# Antibody swaps against a molybdopterin synthase subunit

The target was the molybdopterin synthase sulfur carrier subunit from a Saprospirales bacterium.

Target sequence: MINIKYFGIAKEIVGNDVAFIESSTISVADLRQRMNEQYKAFKQIKGYMVAVNQEYAIDSQIINADDEVAIIPPVSGG

Starting Fv, numbered sequentially along each chain: VH: QVQLVQSGAEVKKPGASVKVSCKASGYTSTNIYIHWVRQAPGQGLEWMGYIRLSKGKPKYNEKFRGKATMTSDTSASTAYMELSSLRSDDTAVYYCARSWFFYYPFDYWGQGTTVTVSS VL: DIVMTQSPSTLSASVGDRVTITCKASQDIIILLAWYQQKPGKAPKLLISDDSSLRSGVPSRFSGSGSGTEFTLTISSLQPDDFATYFCQQLYSYPWTFGQGTKLEIK

Here is the predicted structure of the unmutated complex.
Amino acid sequence: MINIKYFGIAKEIVGNDVAFIESSTISVADLRQRMNEQYKAFKQIKGYMVAVNQEYAIDSQIINADDEVAIIPPVSGG
Amino acid sequence: QVQLVQSGAEVKKPGASVKVSCKASGYTSTNIYIHWVRQAPGQGLEWMGYIRLSKGKPKYNEKFRGKATMTSDTSASTAYMELSSLRSDDTAVYYCARSWFFYYPFDYWGQGTTVTVSS
Amino acid sequence: DIVMTQSPSTLSASVGDRVTITCKASQDIIILLAWYQQKPGKAPKLLISDDSSLRSGVPSRFSGSGSGTEFTLTISSLQPDDFATYFCQQLYSYPWTFGQGTKLEIK
Repeated sequence: MINIKYFGIAKEIVGNDVAFIESSTISVADLRQRMNEQYKAFKQIKGYMVAVNQEYAIDSQIINADDEVAIIPPVSGG
Repeated sequence: QVQLVQSGAEVKKPGASVKVSCKASGYTSTNIYIHWVRQAPGQGLEWMGYIRLSKGKPKYNEKFRGKATMTSDTSASTAYMELSSLRSDDTAVYYCARSWFFYYPFDYWGQGTTVTVSS
Repeated sequence: DIVMTQSPSTLSASVGDRVTITCKASQDIIILLAWYQQKPGKAPKLLISDDSSLRSGVPSRFSGSGSGTEFTLTISSLQPDDFATYFCQQLYSYPWTFGQGTKLEIK
């Protein structure tokens, strides 16, 4: 499972601090698209960052099972 | 409840080394980060680095690379920090502190280990 | 390294006062900031994390605000237990750095 930790306003959008995705692999870009499709409010967040295993990630980076992922928006919740 | 217990105070001479331990208990996740934080007398807090307890792979503040060596013993749930080539300005309280996820703040702290370096 | 500058360095106040402590980052750290309380001879204690959320068991008189480069910690009605030193910490970029501390003293 991929472990996702939501920061700031992302926690309010998702309704939880954490999530788990049952997937063998997914790119950072695919993860962004999946979240934007699942939660309309994610499309409205400008410039949220994705970090994978303690480092900021680029969109082409592959996320593997048991990876830790952080979703870090530029603002806290409101 | 997560608890971090550190080894006792140490008095050392310049040029010696010291190894401080930090035993973690009361957690159910295998994914725990142990950070080391220095506080010189009357001074603020300074992050030295971390080790991921289950993985044994440290990350250092570059300022302390070569001074500090961080290791772990996963079976004993214990992290260690060794300071080498001690100088008088290494006199400080050294804390271990836990985070459960990277970029997360330090929610549990050890009691601190006072290291005094004097001639 | 990101420099965290706290103001004031020392604050004298009375029980019941509203106090505000400011932390300024040398660059944009978005929301990745924490506040700690430290009493003499004790380890720091986490008060507030990432989204201005209070830790469980922290009194509601503590609140945090800010994003980007400027952050505040507010104590709405100062109590005797609140006299301590307060530190901010950025968690945006390695190495993690702390502010120099704000000592809150009884007037």

All structures and effects on binding were computational predictions, not measurements.

## Round 1

Heavy R52->P (CDR-H2) and heavy F101->R (CDR-H3) went into the starting design, which had no reliable placement on the target and so no assignable contacts. With these swaps, the complex was predicted to form less readily. The variant could not be placed either, leaving the cause unknown.

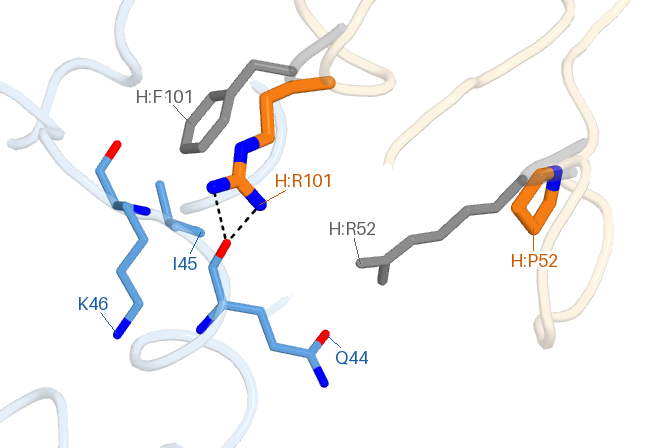
Heavy F101->R and R52->P with target Q44, I45 and K46 (blue), old side chains gray and new ones orange, the old binder overlaid on the new pose. These views use one predicted model apiece and draw its polar contacts as dashes; the text counts only contacts that most of the models share.

## Round 2

Light I30->F (CDR-L1) and light Y92->E (CDR-L3) replaced residues with unknown partners. Afterwards, the modelled binder held the target more loosely than the baseline, still the starting design. No dependable contacts showed whether the added ring or the added charge mattered.

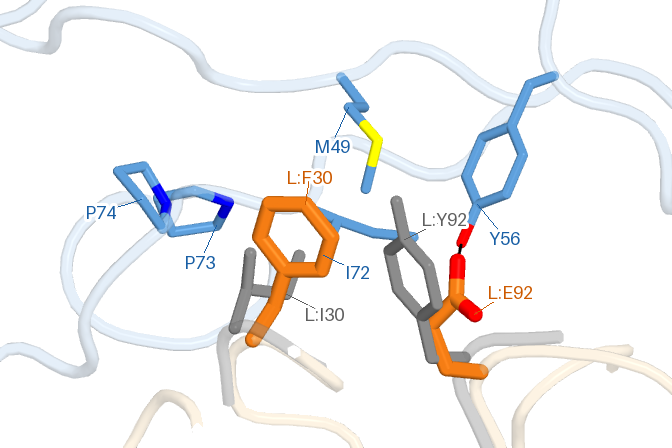
Light I30->F and Y92->E with target M49, Y56, I72, P73 and P74.

## Round 3

Heavy Y33->L (CDR-H1) and light L32->S (CDR-L1) shrank two side chains whose contacts were undefined. The computed interaction lost strength against the baseline. The pose remained too uncertain to say why.

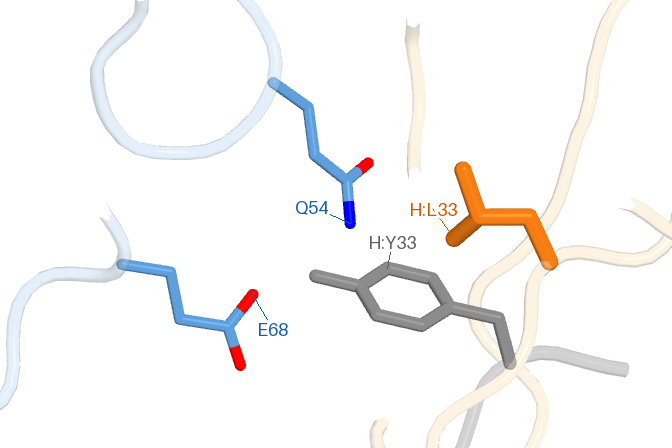
Heavy Y33->L with target Q54 and E68.

## Round 4

Heavy F101->D exchanged a ring with no established partners for a short acid. The predicted verdict was detrimental. No trustworthy pose emerged, but this lone swap suggested that the position preferred a hydrophobic ring to a carboxylate.

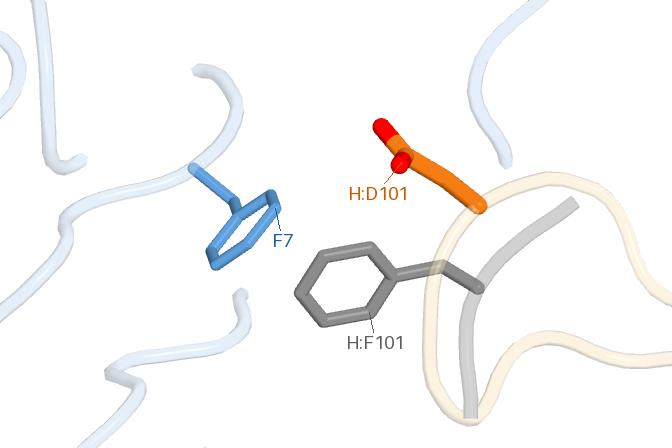
Heavy F101->D with target F7, the old binder overlaid on the new pose.

## Round 5

Heavy F101->E, heavy Y104->R (both CDR-H3) and light S53->D (CDR-L2) put charges at positions with unresolved contacts. The complex was expected to form less readily than the baseline's. Its uncertain geometry offered no explanation.

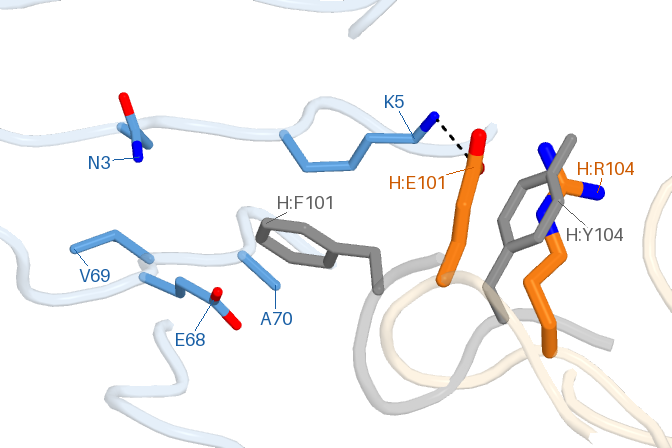
Heavy F101->E and Y104->R with target K5, E68, V69 and A70.

## Round 6

Heavy N31->K (CDR-H1), light I31->F (CDR-L1) and light D50->Y (CDR-L2) enlarged residues without known partners. The binder was predicted to hold on more loosely than the baseline. It found no convincing placement, and no single swap could be blamed.

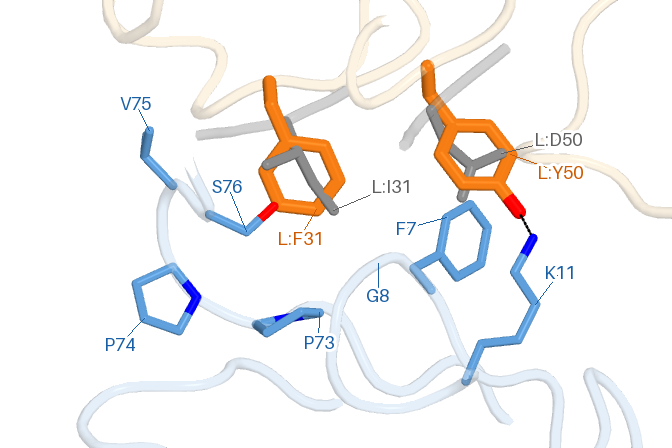
Light I31->F and D50->Y with target F7, G8, K11 and P73.

## Round 7

Heavy R52->Y traded a positive charge for a ring, and light D51->E (CDR-L2) lengthened an acid; neither old residue had defined contacts. The modelled interaction was weaker than the baseline's. No reliable contacts were available to explain this.

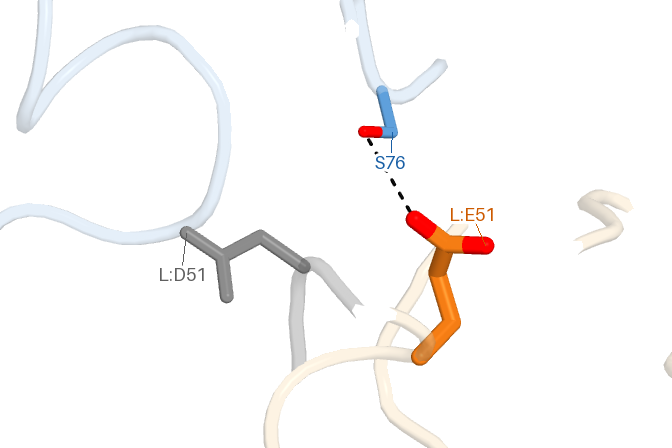
Light D51->E with target S76, the old binder overlaid on the new pose.

## Round 8

Heavy F102->Y (CDR-H3), light I30->P and light I31->N replaced hydrophobic residues whose partners were unknown. The computed verdict was unfavorable. With the pose unsettled, the reason stayed open.

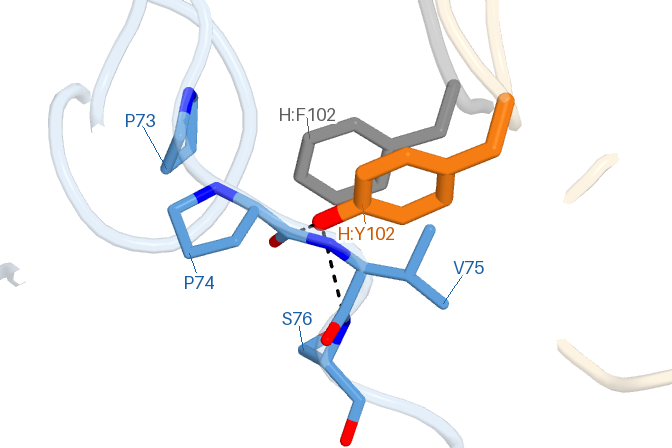
Heavy F102->Y with target P73 through S76, the old binder overlaid on the new pose.

## Round 9

Heavy F102->T removed a ring and light I31->L shifted a side-chain branch, both at positions without established contacts. The complex was predicted to assemble less readily than the baseline's. The structure was again too doubtful to interpret.

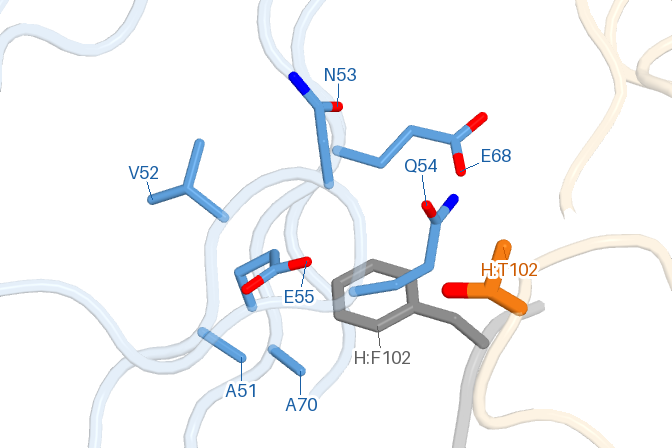
Heavy F102->T with target A51, Q54, E68 and A70.

## Round 10

Light I30->S and light Y92->F replaced residues whose contacts were undefined. Afterwards, the modelled binder held the target more tightly, and it became the baseline.

A credible pose appeared. Light S30 hydrogen-bonded to the backbone of target P73, while light F92 lay against target M49 and V75 and made a backbone hydrogen bond with target Y56. Dropping the hydroxyl may have suited those nonpolar neighbors, but neither swap was tested alone.

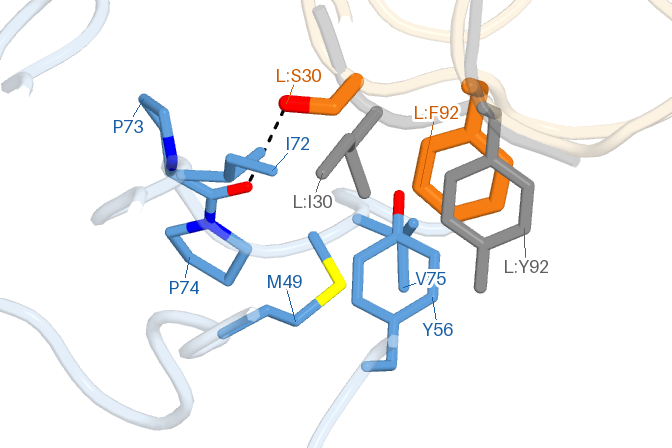
Light I30->S and Y92->F with target M49, Y56, P73 and V75.

## Round 11

Heavy Y103->E (CDR-H3) replaced a ring nestled against target A51, Y56 and I72. The predicted interaction lost a great deal of strength against the baseline. The binder could no longer be placed reliably, probably because this hydrophobic patch needed a ring's broad surface and could not compensate for burying a charge.

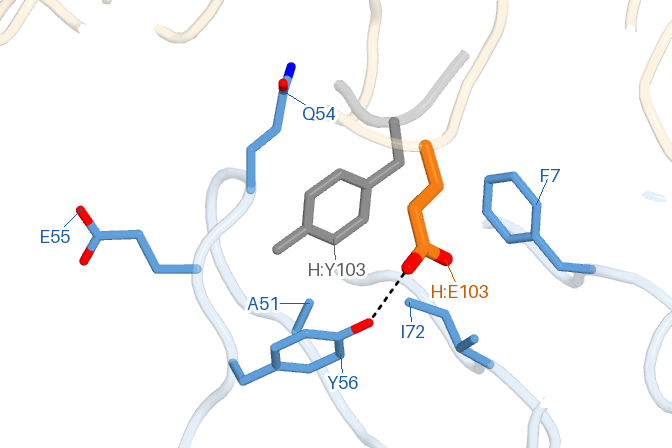
Heavy Y103->E with target F7, A51, Y56 and I72.

## Round 12

Heavy P58->T (CDR-H2) came with light I29->V and light I31->V (both CDR-L1). Only light I31 had consistently touched the target, at F7 and P73. The computed verdict was beneficial, and all three swaps entered the baseline.

Light V31 kept the same partners, and the other two positions still lacked lasting contacts. Heavy K57 gained a hydrogen bond to target Q54. Removing the adjacent proline may have let its loop adjust, though the swaps' contributions could not be separated.

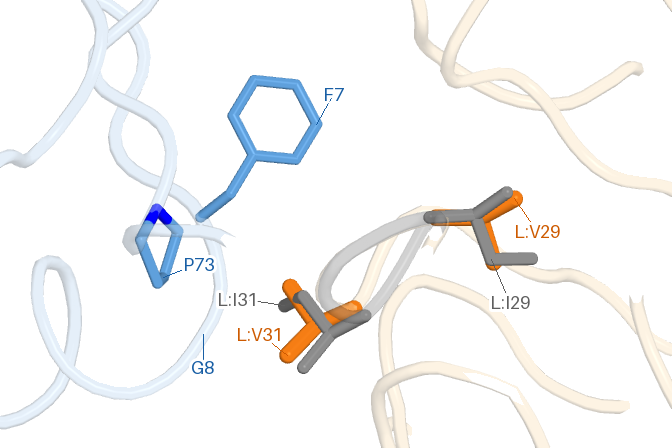
Light I31->V and I29->V with target F7, G8 and P73.

## Round 13

The swaps were heavy F101->R, light D28->H (CDR-L1) and light D51->T. Heavy F101 had rested on target K5, E68, V69 and A70, and light D28 on target V75, while light D51 had grazed target G8. The complex was predicted to form less readily than the baseline's.

Heavy R101 gave up the ring's packing for a salt bridge to target E68. Heavy R52 lost its own bridge to that acid, and heavy Y33 its hydrogen bonds to target Q54 and E68. Light H28 still met target V75, whereas light T51 had no regular partner. The arginine probably disrupted an existing polar network, at a cost that new heavy-chain contacts with target N53 and E55 did not repay, although the light swaps may have contributed.

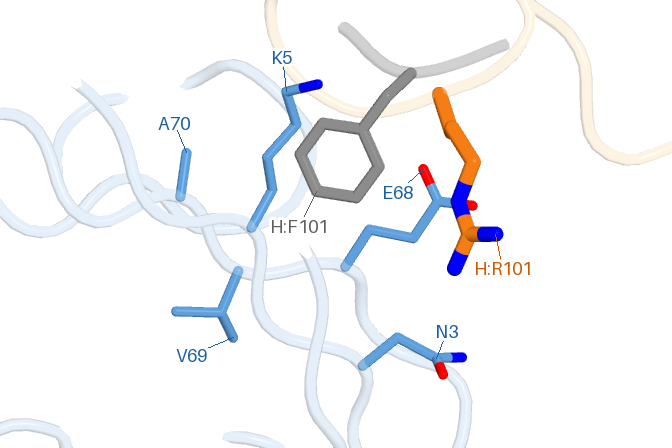
Heavy F101->R with target K5, E68, V69 and A70.

## Round 14

Light S30->Y and light Y94->H (CDR-L3) replaced residues that had hydrogen-bonded to the target backbone, at P73 and Q54 respectively. The binder was predicted to grip more tightly than the baseline, and both swaps were kept.

Light Y30 spread over target M49, I72, P73 and P74, while light H94 made no persistent contact. Heavy F101 reached target F7. Target Q54 gained hydrogen bonds with heavy Y50 and Y103, but lost its bond with heavy K57 and its packing with heavy Y33. Heavy K59's salt bridge to target E55 also disappeared.

Covering the hydrophobic, proline-rich patch plausibly helped, but the ring could not be credited alone: phenylalanine there had lost in round 2, alongside light Y92->E.

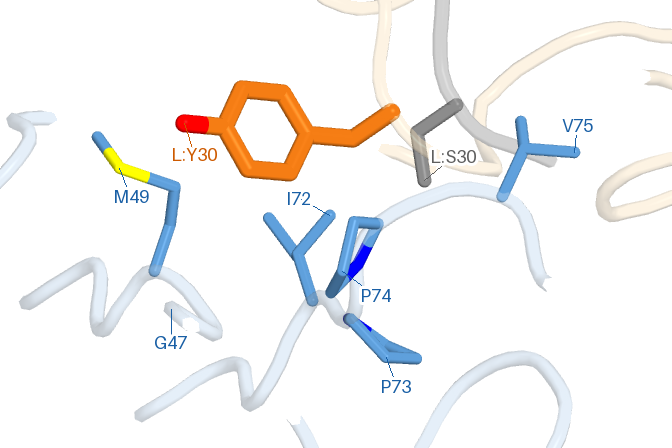
Light S30->Y with target M49, I72, P73 and P74.

## Round 15

Heavy Y103->L, heavy Y104->V and light F92->A replaced rings with aliphatic groups. Heavy Y103 had contacted target F7, A51, Y56, A70, I72 and the Q54 backbone. Heavy Y104 had brushed target F7, and light F92 had leaned on target Y56. The modelled interaction was far weaker than the baseline's.

Heavy L103 only skimmed the patch, heavy V104 met target K5, and light A92 kept just the backbone hydrogen bond to target Y56. Heavy F101 lost target F7 and A70, and light Y30 lost target P73. Reduced aromatic packing likely outweighed gains such as a salt bridge from light D51 to target K11.

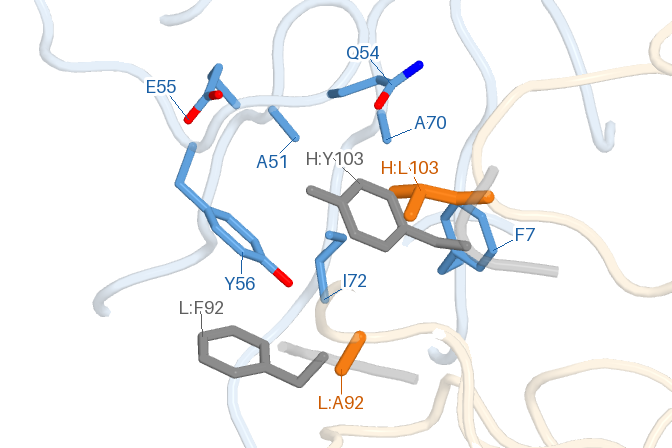
Heavy Y103->L and light F92->A with target F7, A51, Y56, A70 and I72.

## Round 16

Heavy Y50->W (CDR-H2) replaced a tyrosine that had hydrogen-bonded to target Q54. The predicted verdict was beneficial, and the swap joined the baseline. Heavy W50 made only glancing contact with target Q54, so the contacts did not explain the gain.

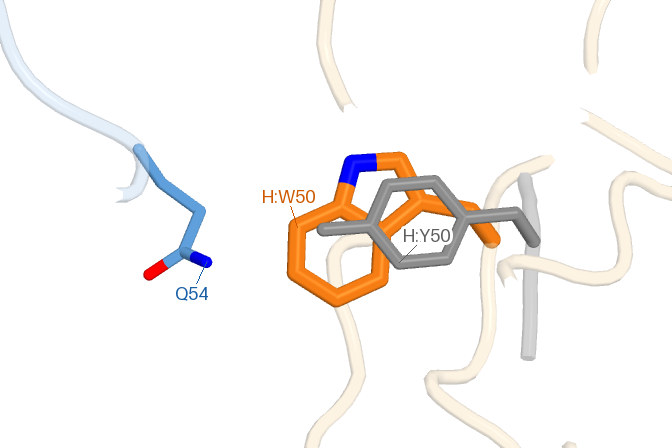
Heavy Y50->W with target Q54.

## Final design

The best design carried heavy Y50->W and P58->T with light I29->V, I30->Y, I31->V, Y92->F and Y94->H. Its predicted binding was far better than the start's, with moderate confidence in the interface.

Final sequence: VH: QVQLVQSGAEVKKPGASVKVSCKASGYTSTNIYIHWVRQAPGQGLEWMGWIRLSKGKTKYNEKFRGKATMTSDTSASTAYMELSSLRSDDTAVYYCARSWFFYYPFDYWGQGTTVTVSS VL: DIVMTQSPSTLSASVGDRVTITCKASQDVYVLLAWYQQKPGKAPKLLISDDSSLRSGVPSRFSGSGSGTEFTLTISSLQPDDFATYFCQQLFSHPWTFGQGTKLEIK

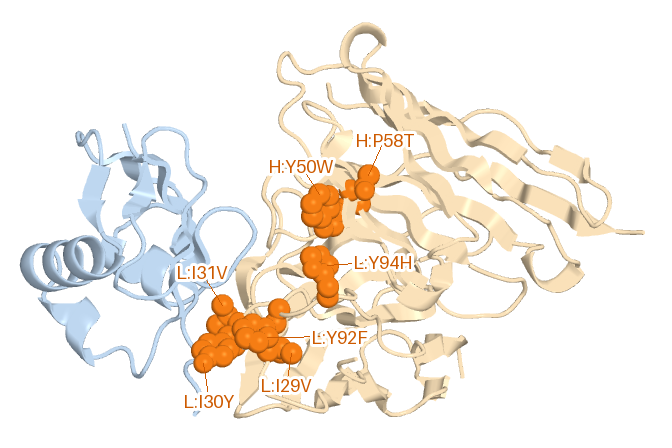
The whole final complex, target pale blue and binder pale orange, with side chains changed from the start as orange spheres.

## What the target wanted

The predictions favored aromatic CDR-H3 side chains over the target's strands: heavy Y103 on target F7, A51, A70, I72 and the nearby loop residue Y56, and heavy F101 on target K5, F7, E68 and A70. The light chain extended this cover, with Y30 over target M49 and I72 through P74, compact V31 against target F7 and P73, L32 against target F7 and I72, and F92 on target Y56.

Polar target residues were best met by complementary partners. Heavy R52 paired with target E68, heavy Y33 hydrogen-bonded to target Q54 and E68, and light D50 and S53 engaged target K11.

The predictions argued most directly against acids at heavy 101 and 103, each tested alone. Combined swaps also cautioned against trimming the central rings or adding an arginine that competed for target E68.